# Fitting a nanobody to ribosomal protein uL18

A surface that mixes positive charge with exposed hydrophobic groups poses a double problem: a binder must cover the nonpolar parts without stranding charges away from water. The site studied here, on large ribosomal subunit protein uL18 from *Lactobacillus delbrueckii* subsp. *bulgaricus*, was of this kind. All structures and outcomes below were computed, with each predicted complex judged at its interface, and none was measured.

Target sequence: MISKPDKNKLRLKRHRRVRGKISGTAERPRLSVFRSNTNIYAQLIDDVAGVTLASASTLDKSVSKDATKVEQAQAVGKAIAEAGKAKGITEVVFDRGGYIYHGRVKALADAARENGLEF

Starting nanobody: EVQLVESGGGLVQPGGSLRLSCAASGRTDDNIFMAWFRQAPGQEREFVAGIDVGTGEELYADSVRGRFTNSRDNSKNTLYLQMNSLRAEDTAVYYCAALRLDILGDPSEPRAMNYWGQGTLVTVSS

Here is the predicted structure of the unmutated complex.
């Protein structure tokens, strides 16, 4: 006998997904973060147009592999802010990518703010 | 409204173990970070350990890594802190706390927490 999903649980799951959804525009793009074990990535995304406006990551040659992982995340935050500024972007909506706002994710976000992104 | 109730504090000898419990009620979803903080006399509250209830991602303070472990019951309504290899400097009032994750905040900072328990005393003494 298979168990049907509880209608109330499905509704609450959908509600959490809707409440947690973040959407970027051309004027206020989504600053999206993805973290792997060794690398961290940032994108500025216009969700209305479905395009990435800018990107930066620890794979960029300008990011020193000899630095600590926190320092590398700071460099990515600076780089994404500079790329955004080059395109006239100052306001963003931060999407922590389901990660805890701590460590490398926090370092990236804080550096982006320090270098001109507003969120 | 989330309510947090700690239990399991007590007196234990150095090298011993203790398990703290934090019962959470009033939660409506898993978009919450549950954490343990502690405060020794004359000190500020400091982060000990915690977990993102929805993803299972854990954080530990350096001073407790390898000795303390988060765990949860099957319902995810109770957070446990298994404390092993206890030392005199672990003596403190331990607080359960929670941060709603739709709010941007560093869960290692006491100021970020939305909800606090009343605390349970842990004394490590010979």
């Amino acid at each position: 006998m298979i168990s049907k999903p509880d209608k109330n649980k499905l509704r609450l799951k959908r509600h959490r997904r809707v409440r947690g959804k973040i959407s970027g525009t051309a004027e206020r793009p989504r600053l999206s973060v993805f973290r792997s074990n060794t690398n961290i990535y940032a994108q500025l995304i216009d969700d209305v147009a479905g395009v990435t406006l800018a990107s930066a990551s620890t794979l960029d040659k300008s990011v020193s592999k000899d630095a600590t992982k926190v320092e590398q995340a700071q460099a990515v935050g600076k780089a994404i802010a500079e790329a955004g500024k080059a395109k006239g972007i100052t306001e963003v909506v931060f999407d922590r990518g389901g990660y805890i706002y701590h460590g490398r994710v926090k370092a990236l976000a804080d550096a982006a703010r320090e270098n001109g992104l507003e969120f | 409204e989330v309510q947090l109730v700690e239990s399991g504090g007590g007196l234990v000898q150095p090298g011993g173990s203790l398990r703290l419990s934090c019962a959470a009620s009033g939660r409506t979803d898993d978009n919450i970070f549950m954490a343990w903080f502690r405060q020794a006399p004359g000190q500020e509250r400091e982060f000990v350990a915690g977990i993102d209830v929805g993803t299972g991602e854990e954080l530990y303070a350096d001073s407790v890594r390898g000795r303390f472990t988060n765990s949860r019951d099957n319902s995810k309504n109770t957070l446990y802190l298994q404390m092993n290899s206890l030392r005199a400097e672990d003596t403190a009032v331990y607080y359960c706390a929670a941060l709603r994750l739709d709010i941007l905040g560093d869960p290692s900072e006491p100021r970020a927490m939305n909800y606090w328990g009343q605390g349970t005393l842990v004394t490590v003494s010979s």

Numbering runs sequentially along each chain and follows no antibody scheme. Each variant carried one nanobody substitution and was compared with the baseline, the best design up to that point.

At the start, the nanobody's binding loops (CDRs) converged on the target's Ile100, which met Phe33 from CDR1, Asp52, Glu57 and Leu59 from CDR2, and Pro107 from CDR3. Other CDR3 residues reached the target's Phe94, Arg96, Tyr101, His102 and Lys106.

## Aspartate 52 to leucine

Changing aspartate 52 to leucine was predicted to destabilize the complex severely. This CDR2 aspartate had rested against the target's Ile100, so a hydrophobic replacement might have seemed a natural match. The variant could not be docked with confidence, however, leaving no reliable contacts to explain the loss.

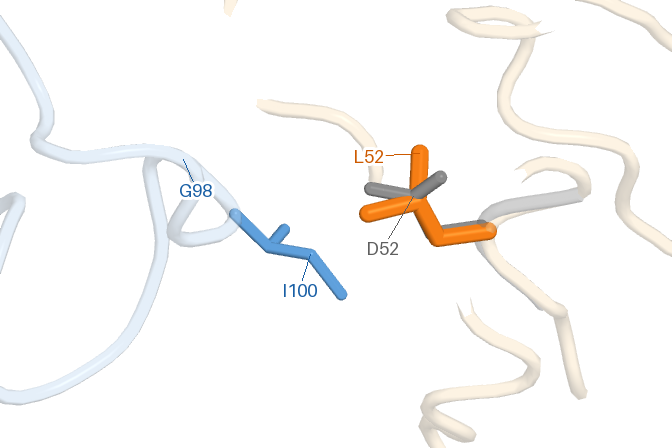
Aspartate 52 to leucine, laid onto the baseline pose near Gly98 and Ile100, with the old side chain gray, the new one orange and target residues blue. These views use one predicted model apiece and draw its polar contacts as dashes; some don't hold up in repeat predictions, and the text doesn't count them.

## Glycine 105 to aspartate

With glycine 105 changed to aspartate, the modelled interface improved, and this variant became the baseline. Both residues only grazed the target's Tyr101, so direct contacts did not explain the gain. Replacing a flexible glycine may have steadied CDR3.

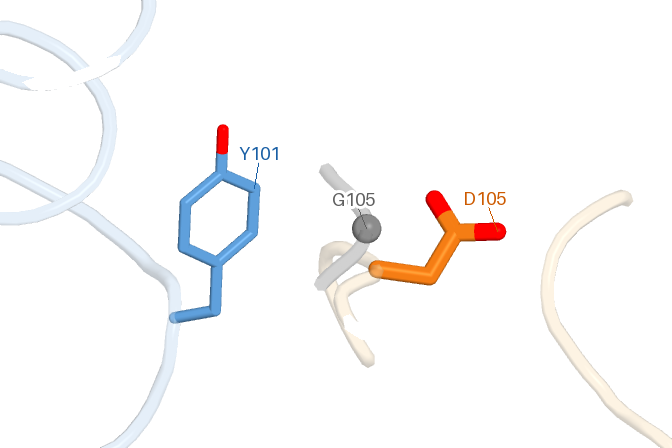
Glycine 105 to aspartate, beside the target's Tyr101.

## Leucine 104 to threonine

The substitution of leucine 104 to threonine scored about level with the baseline and was not kept. In CDR3, leucine had packed against the target's Phe94 and Tyr101. Threonine kept Tyr101, lost Phe94 and formed a hydrogen bond to the target's Arg96. The new polar contact plausibly offset the lost hydrophobic one.

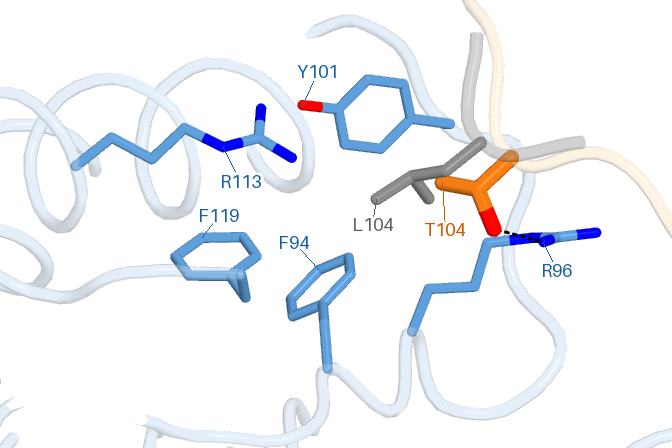
Leucine 104 to threonine, with the target's Phe94, Arg96, Tyr101, Arg113 and Phe119.

## Asparagine 31 to tyrosine

The variant taking asparagine 31 to tyrosine scored below the baseline. This CDR1 asparagine had made a hydrogen bond to Arg14, on a target helix, whereas tyrosine leaned on the target's Arg17. Contact with the larger ring apparently did not repay the missing bond.

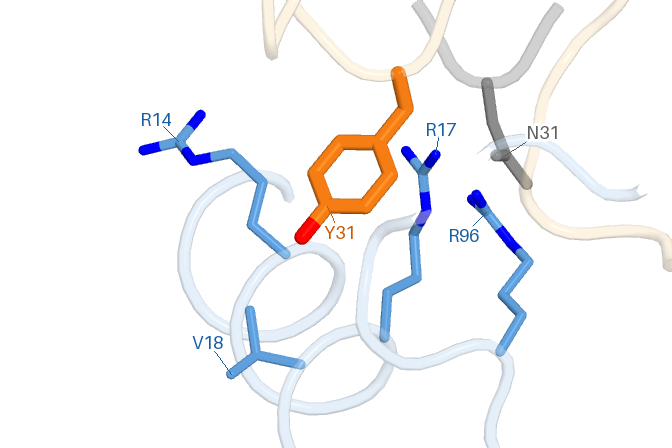
Asparagine 31 to tyrosine, near the target's Arg14, Arg17, Val18 and Arg96.

## Aspartate 105 to arginine

Changing aspartate 105 to arginine was predicted to stabilize the complex, and arginine was carried forward. Despite the reversed charge, the residue still only brushed the target's Tyr101.

The differences lay elsewhere. The nanobody's Asp52 gained a salt bridge, a close pairing of opposite charges, with the target's Arg96. Meanwhile, its Asp30 lost a bridge to Arg17, and its Leu101 lost a backbone hydrogen bond to Arg96. Since both an acid and a base had helped at position 105, an indirect effect on how the loops settled seemed likelier than simple attraction.

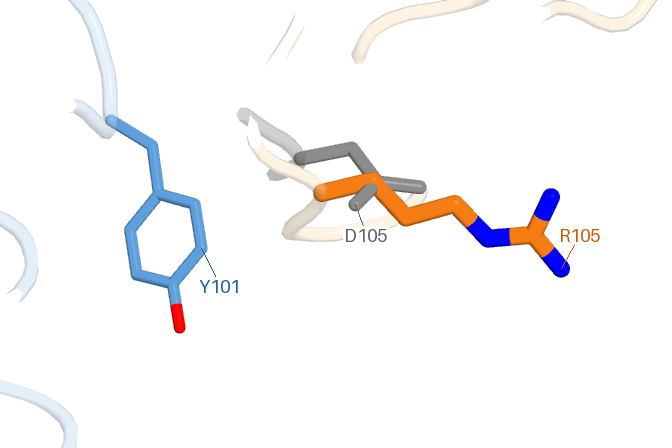
Aspartate 105 to arginine, next to the target's Tyr101.

## Leucine 104 to valine

The modelled interface deteriorated on going from leucine 104 to valine. In this baseline, leucine reached the target's Phe94, Tyr101 and Phe119. The shorter valine touched Arg96 in place of Phe119, and the nanobody's Asp52 lost its bridge to Arg96 while Asp30 regained Arg17. Valine resembles threonine in size but has no hydroxyl, so it may have lost reach without a compensating hydrogen bond, although the two were tested on different baselines.

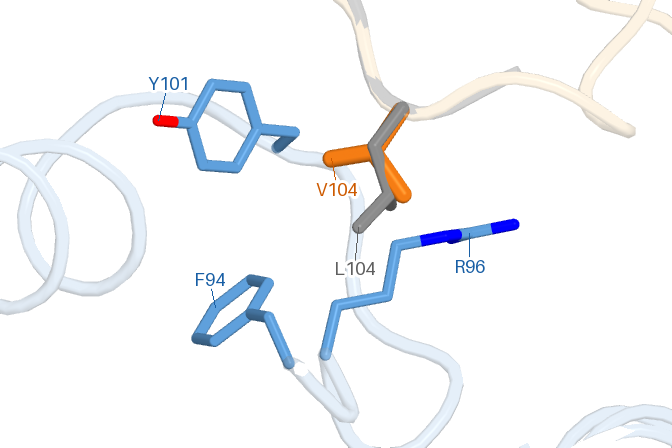
Leucine 104 to valine, with the old binder laid onto the new pose by the target's Phe94, Arg96 and Tyr101.

## Phenylalanine 33 to tyrosine

Converting phenylalanine 33 to tyrosine was predicted to destabilize the complex. Both CDR1 rings lay against the target's Ile100, and the nanobody's Glu57 even gained a hydrogen bond to that residue's backbone. The contacts offered no clear cause, though the added hydroxyl may have been awkward in a nonpolar setting.

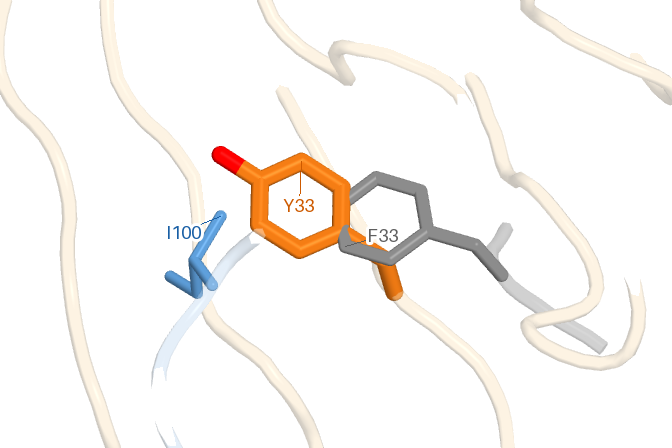
Phenylalanine 33 to tyrosine, against the target's Ile100.

## Arginine 105 to tryptophan

Arginine 105 to tryptophan gave a variant that scored below the baseline. The large ring made only the same glancing contact with the target's Tyr101. The nanobody's Leu104 picked up contact with the target's Arg96, but Asp52 lost its salt bridge there, again suggesting that position 105 acted through other residues.

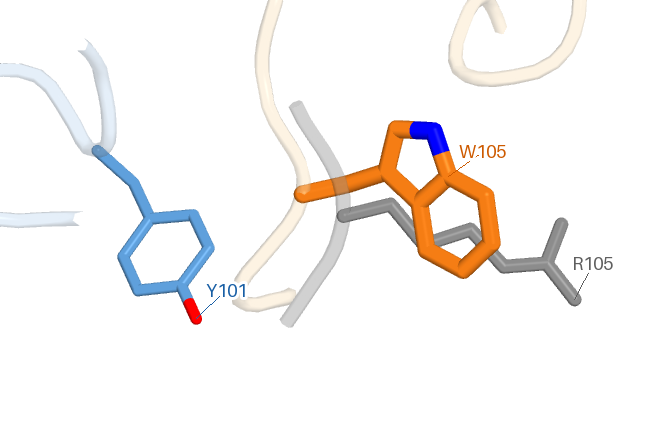
Arginine 105 to tryptophan, alongside the target's Tyr101.

## Proline 107 to glycine

When proline 107 was changed to glycine, the modelled interface deteriorated. Proline's ring had sat against the target's Ile100, while glycine merely skimmed Tyr101. The substitution removed a compact hydrophobic contact and probably loosened CDR3 too, since proline restricts the backbone and glycine frees it.

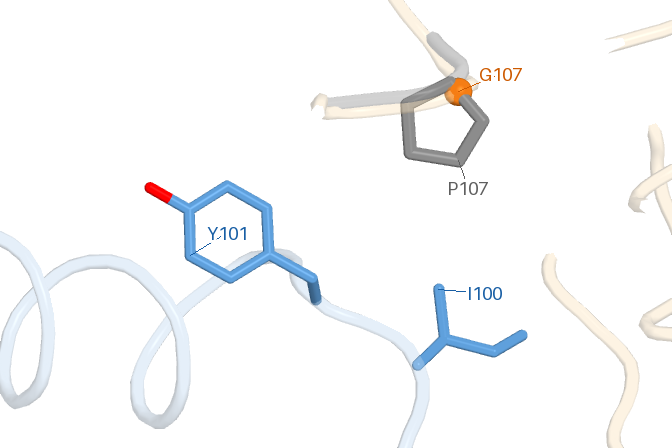
Proline 107 to glycine, with the target's Ile100 and Tyr101.

## Leucine 104 to tyrosine

The change from leucine 104 to tyrosine was predicted to destabilize the complex. Tyrosine kept the target's Phe119 and reached Arg113 but gave up Phe94 and Tyr101. CDR2 also shifted: Thr55 met the target's Leu10 and Arg11, Gly56 made a backbone hydrogen bond to Lys7, and Asp52 lost its bridge to Arg96. The ring was probably too large for leucine's niche.

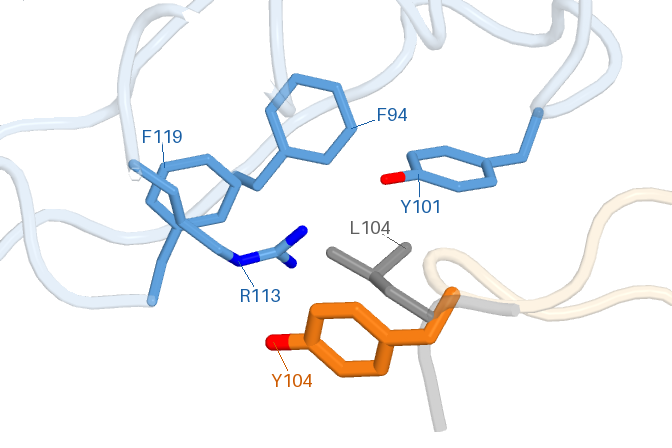
Leucine 104 to tyrosine, among the target's Phe94, Tyr101, Arg113 and Phe119.

## Aspartate 106 to serine

With aspartate 106 changed to serine, the variant scored far below the baseline. This CDR3 aspartate had packed against the target's His102 and Lys106, forming a hydrogen bond to the first and a salt bridge to the second. The shorter, neutral serine only touched Lys106.

The nanobody also lost the bridges from Glu109 to Lys106 and from Asp52 to Arg96. Its Asp30 bridge to Arg17 and Leu101 backbone bond to Arg96 returned but did not compensate. The carboxylate at 106 therefore appeared to anchor a wider network.

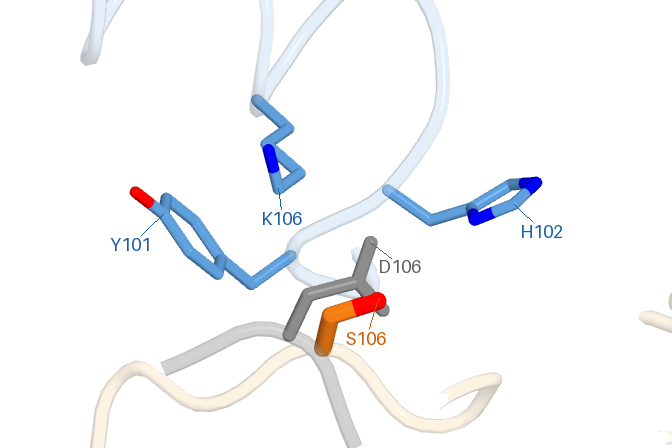
Aspartate 106 to serine, facing the target's Tyr101, His102 and Lys106.

## Threonine 55 to histidine

The modelled interface improved with threonine 55 changed to histidine, which passed into the baseline. This CDR2 threonine had simply rested on the target's Arg14. Histidine made a backbone hydrogen bond with Arg14, formed a hydrogen bond to His15, and packed against His15 and Gly98. Its flat, polar ring seemed well suited to spanning the gap between the target's helix and loop.

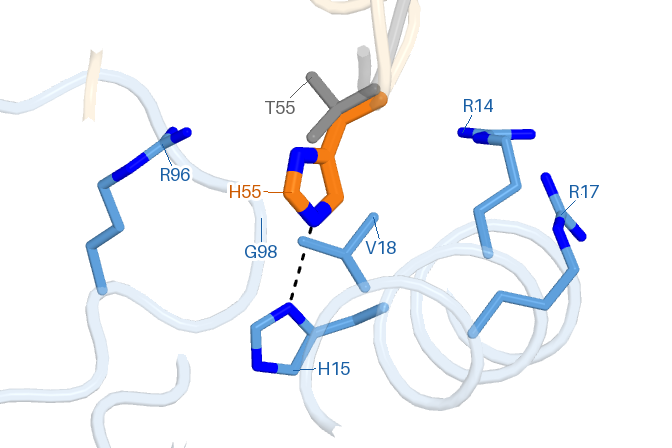
Threonine 55 to histidine, with the target's Arg14, His15, Arg17, Val18, Arg96 and Gly98.

## Leucine 101 to arginine

Taking leucine 101 to arginine was predicted to destabilize the complex greatly. This CDR3 leucine had only lightly touched the target's Arg96, whereas arginine pressed against it, bringing two positive charges together. Repulsion probably outweighed a new hydrogen bond from the nanobody's Glu57 to the backbone of the target's Ile100.

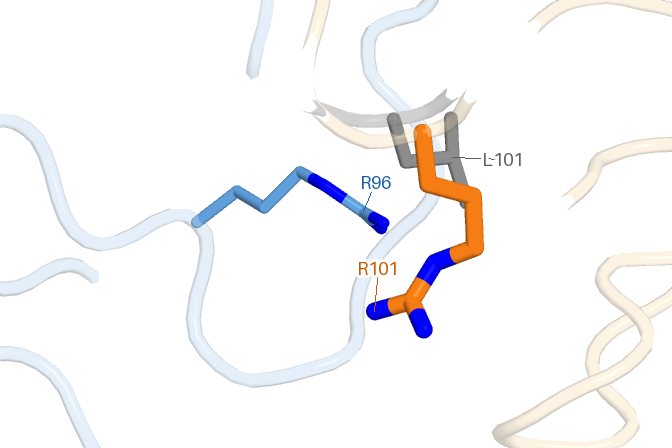
Leucine 101 to arginine, close to the target's Arg96.

## Aspartate 52 to tyrosine

The modelled interface deteriorated sharply after aspartate 52 was changed to tyrosine. The aspartate had been paired with the target's Arg96, and without it no trustworthy binding pose emerged. Leucine had failed here even before that bridge appeared, so the position probably needed small size or polarity beyond this one pairing.

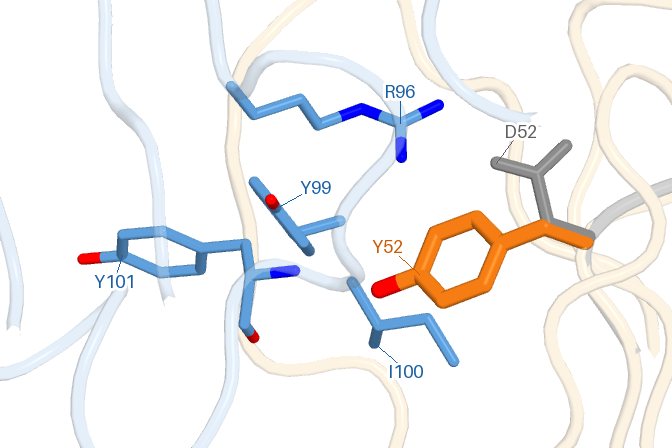
Aspartate 52 to tyrosine, laid onto the baseline pose near the target's Arg96, Tyr99, Ile100 and Tyr101.

## Leucine 101 to glutamate

The variant with leucine 101 changed to glutamate scored below the baseline. An acid might have paired with the target's Arg96, but glutamate found no lasting partner on the target, although the nanobody's Glu57 again bonded to the Ile100 backbone. With both charges disfavored, leucine may have served by remaining neutral or by supporting the shape of CDR3.

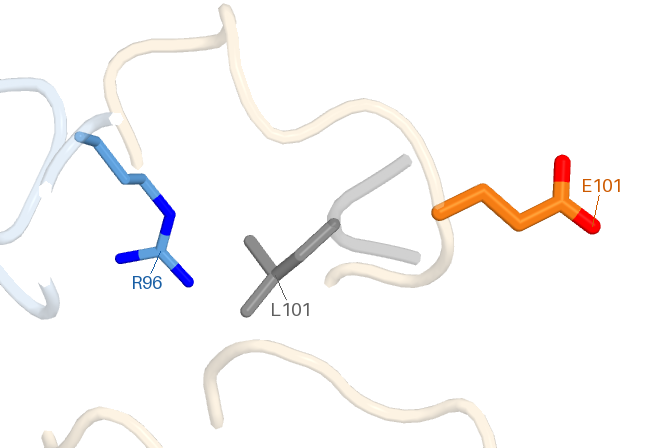
Leucine 101 to glutamate, shown with the target's Arg96.

## Proline 107 to tyrosine

Exchanging proline 107 to tyrosine was predicted to destabilize the complex severely. Proline had fitted against the target's Ile100, but the variant's placement was too uncertain to assign contacts. Taken with glycine, this suggested that the position required both a compact ring and a constrained backbone.

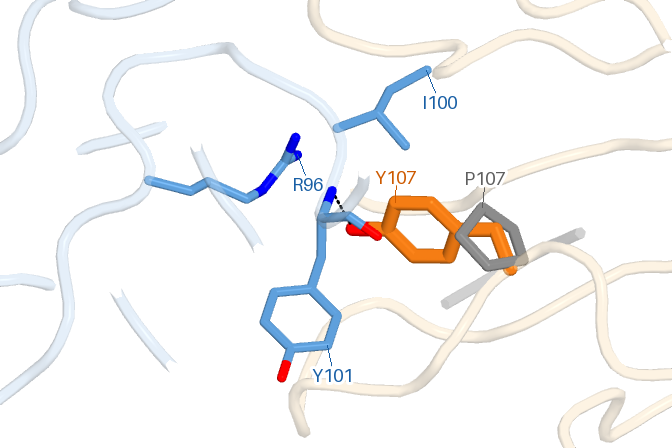
Proline 107 to tyrosine, by the target's Arg96, Ile100 and Tyr101.

## What this target wants from a binder

The best design carried two substitutions, threonine 55 to histidine and glycine 105 to arginine, the latter reached through aspartate. It scored far above the start, and its interface was predicted with confidence.

Final nanobody: EVQLVESGGGLVQPGGSLRLSCAASGRTDDNIFMAWFRQAPGQEREFVAGIDVGHGEELYADSVRGRFTNSRDNSKNTLYLQMNSLRAEDTAVYYCAALRLDILRDPSEPRAMNYWGQGTLVTVSS

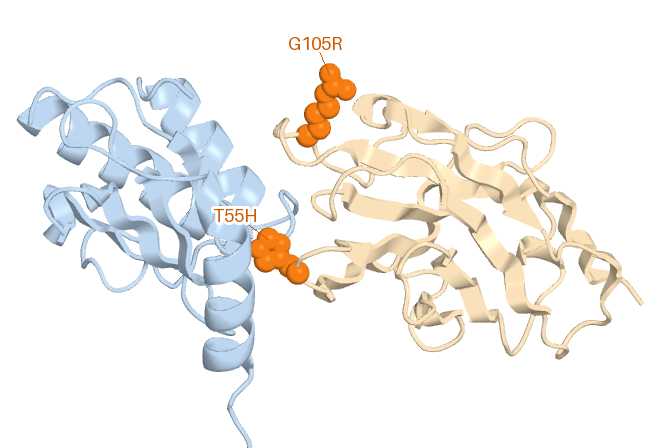
The final complex, with the target pale blue, the nanobody pale orange and the side chains that differ from the start as orange spheres.

The predictions favored close nonpolar packing around the target's Ile100, supplied by the nanobody's Phe33 and Pro107 alongside the untested Glu57 and Leu59. Leu104 suited the aromatic patch of Phe94, Tyr101 and Phe119, although threonine matched it on an earlier baseline.

Around this core, they favored precisely placed polar groups: Asp52 opposite the target's Arg96, Asp106 opposite His102 and Lys106, and the untested Glu109 also at Lys106. His55 suited the target's Arg14 and His15, and asparagine was preferred to tyrosine at nanobody position 31. Arginine did best at 105, apparently indirectly.

In the nanobody, the predictions argued most strongly against bulk at 52 or 107, losing the acid at 106, and a positive charge at 101. They also disfavored glutamate at 101, tyrosine at 33, valine or tyrosine at 104, tryptophan at 105 and glycine at 107.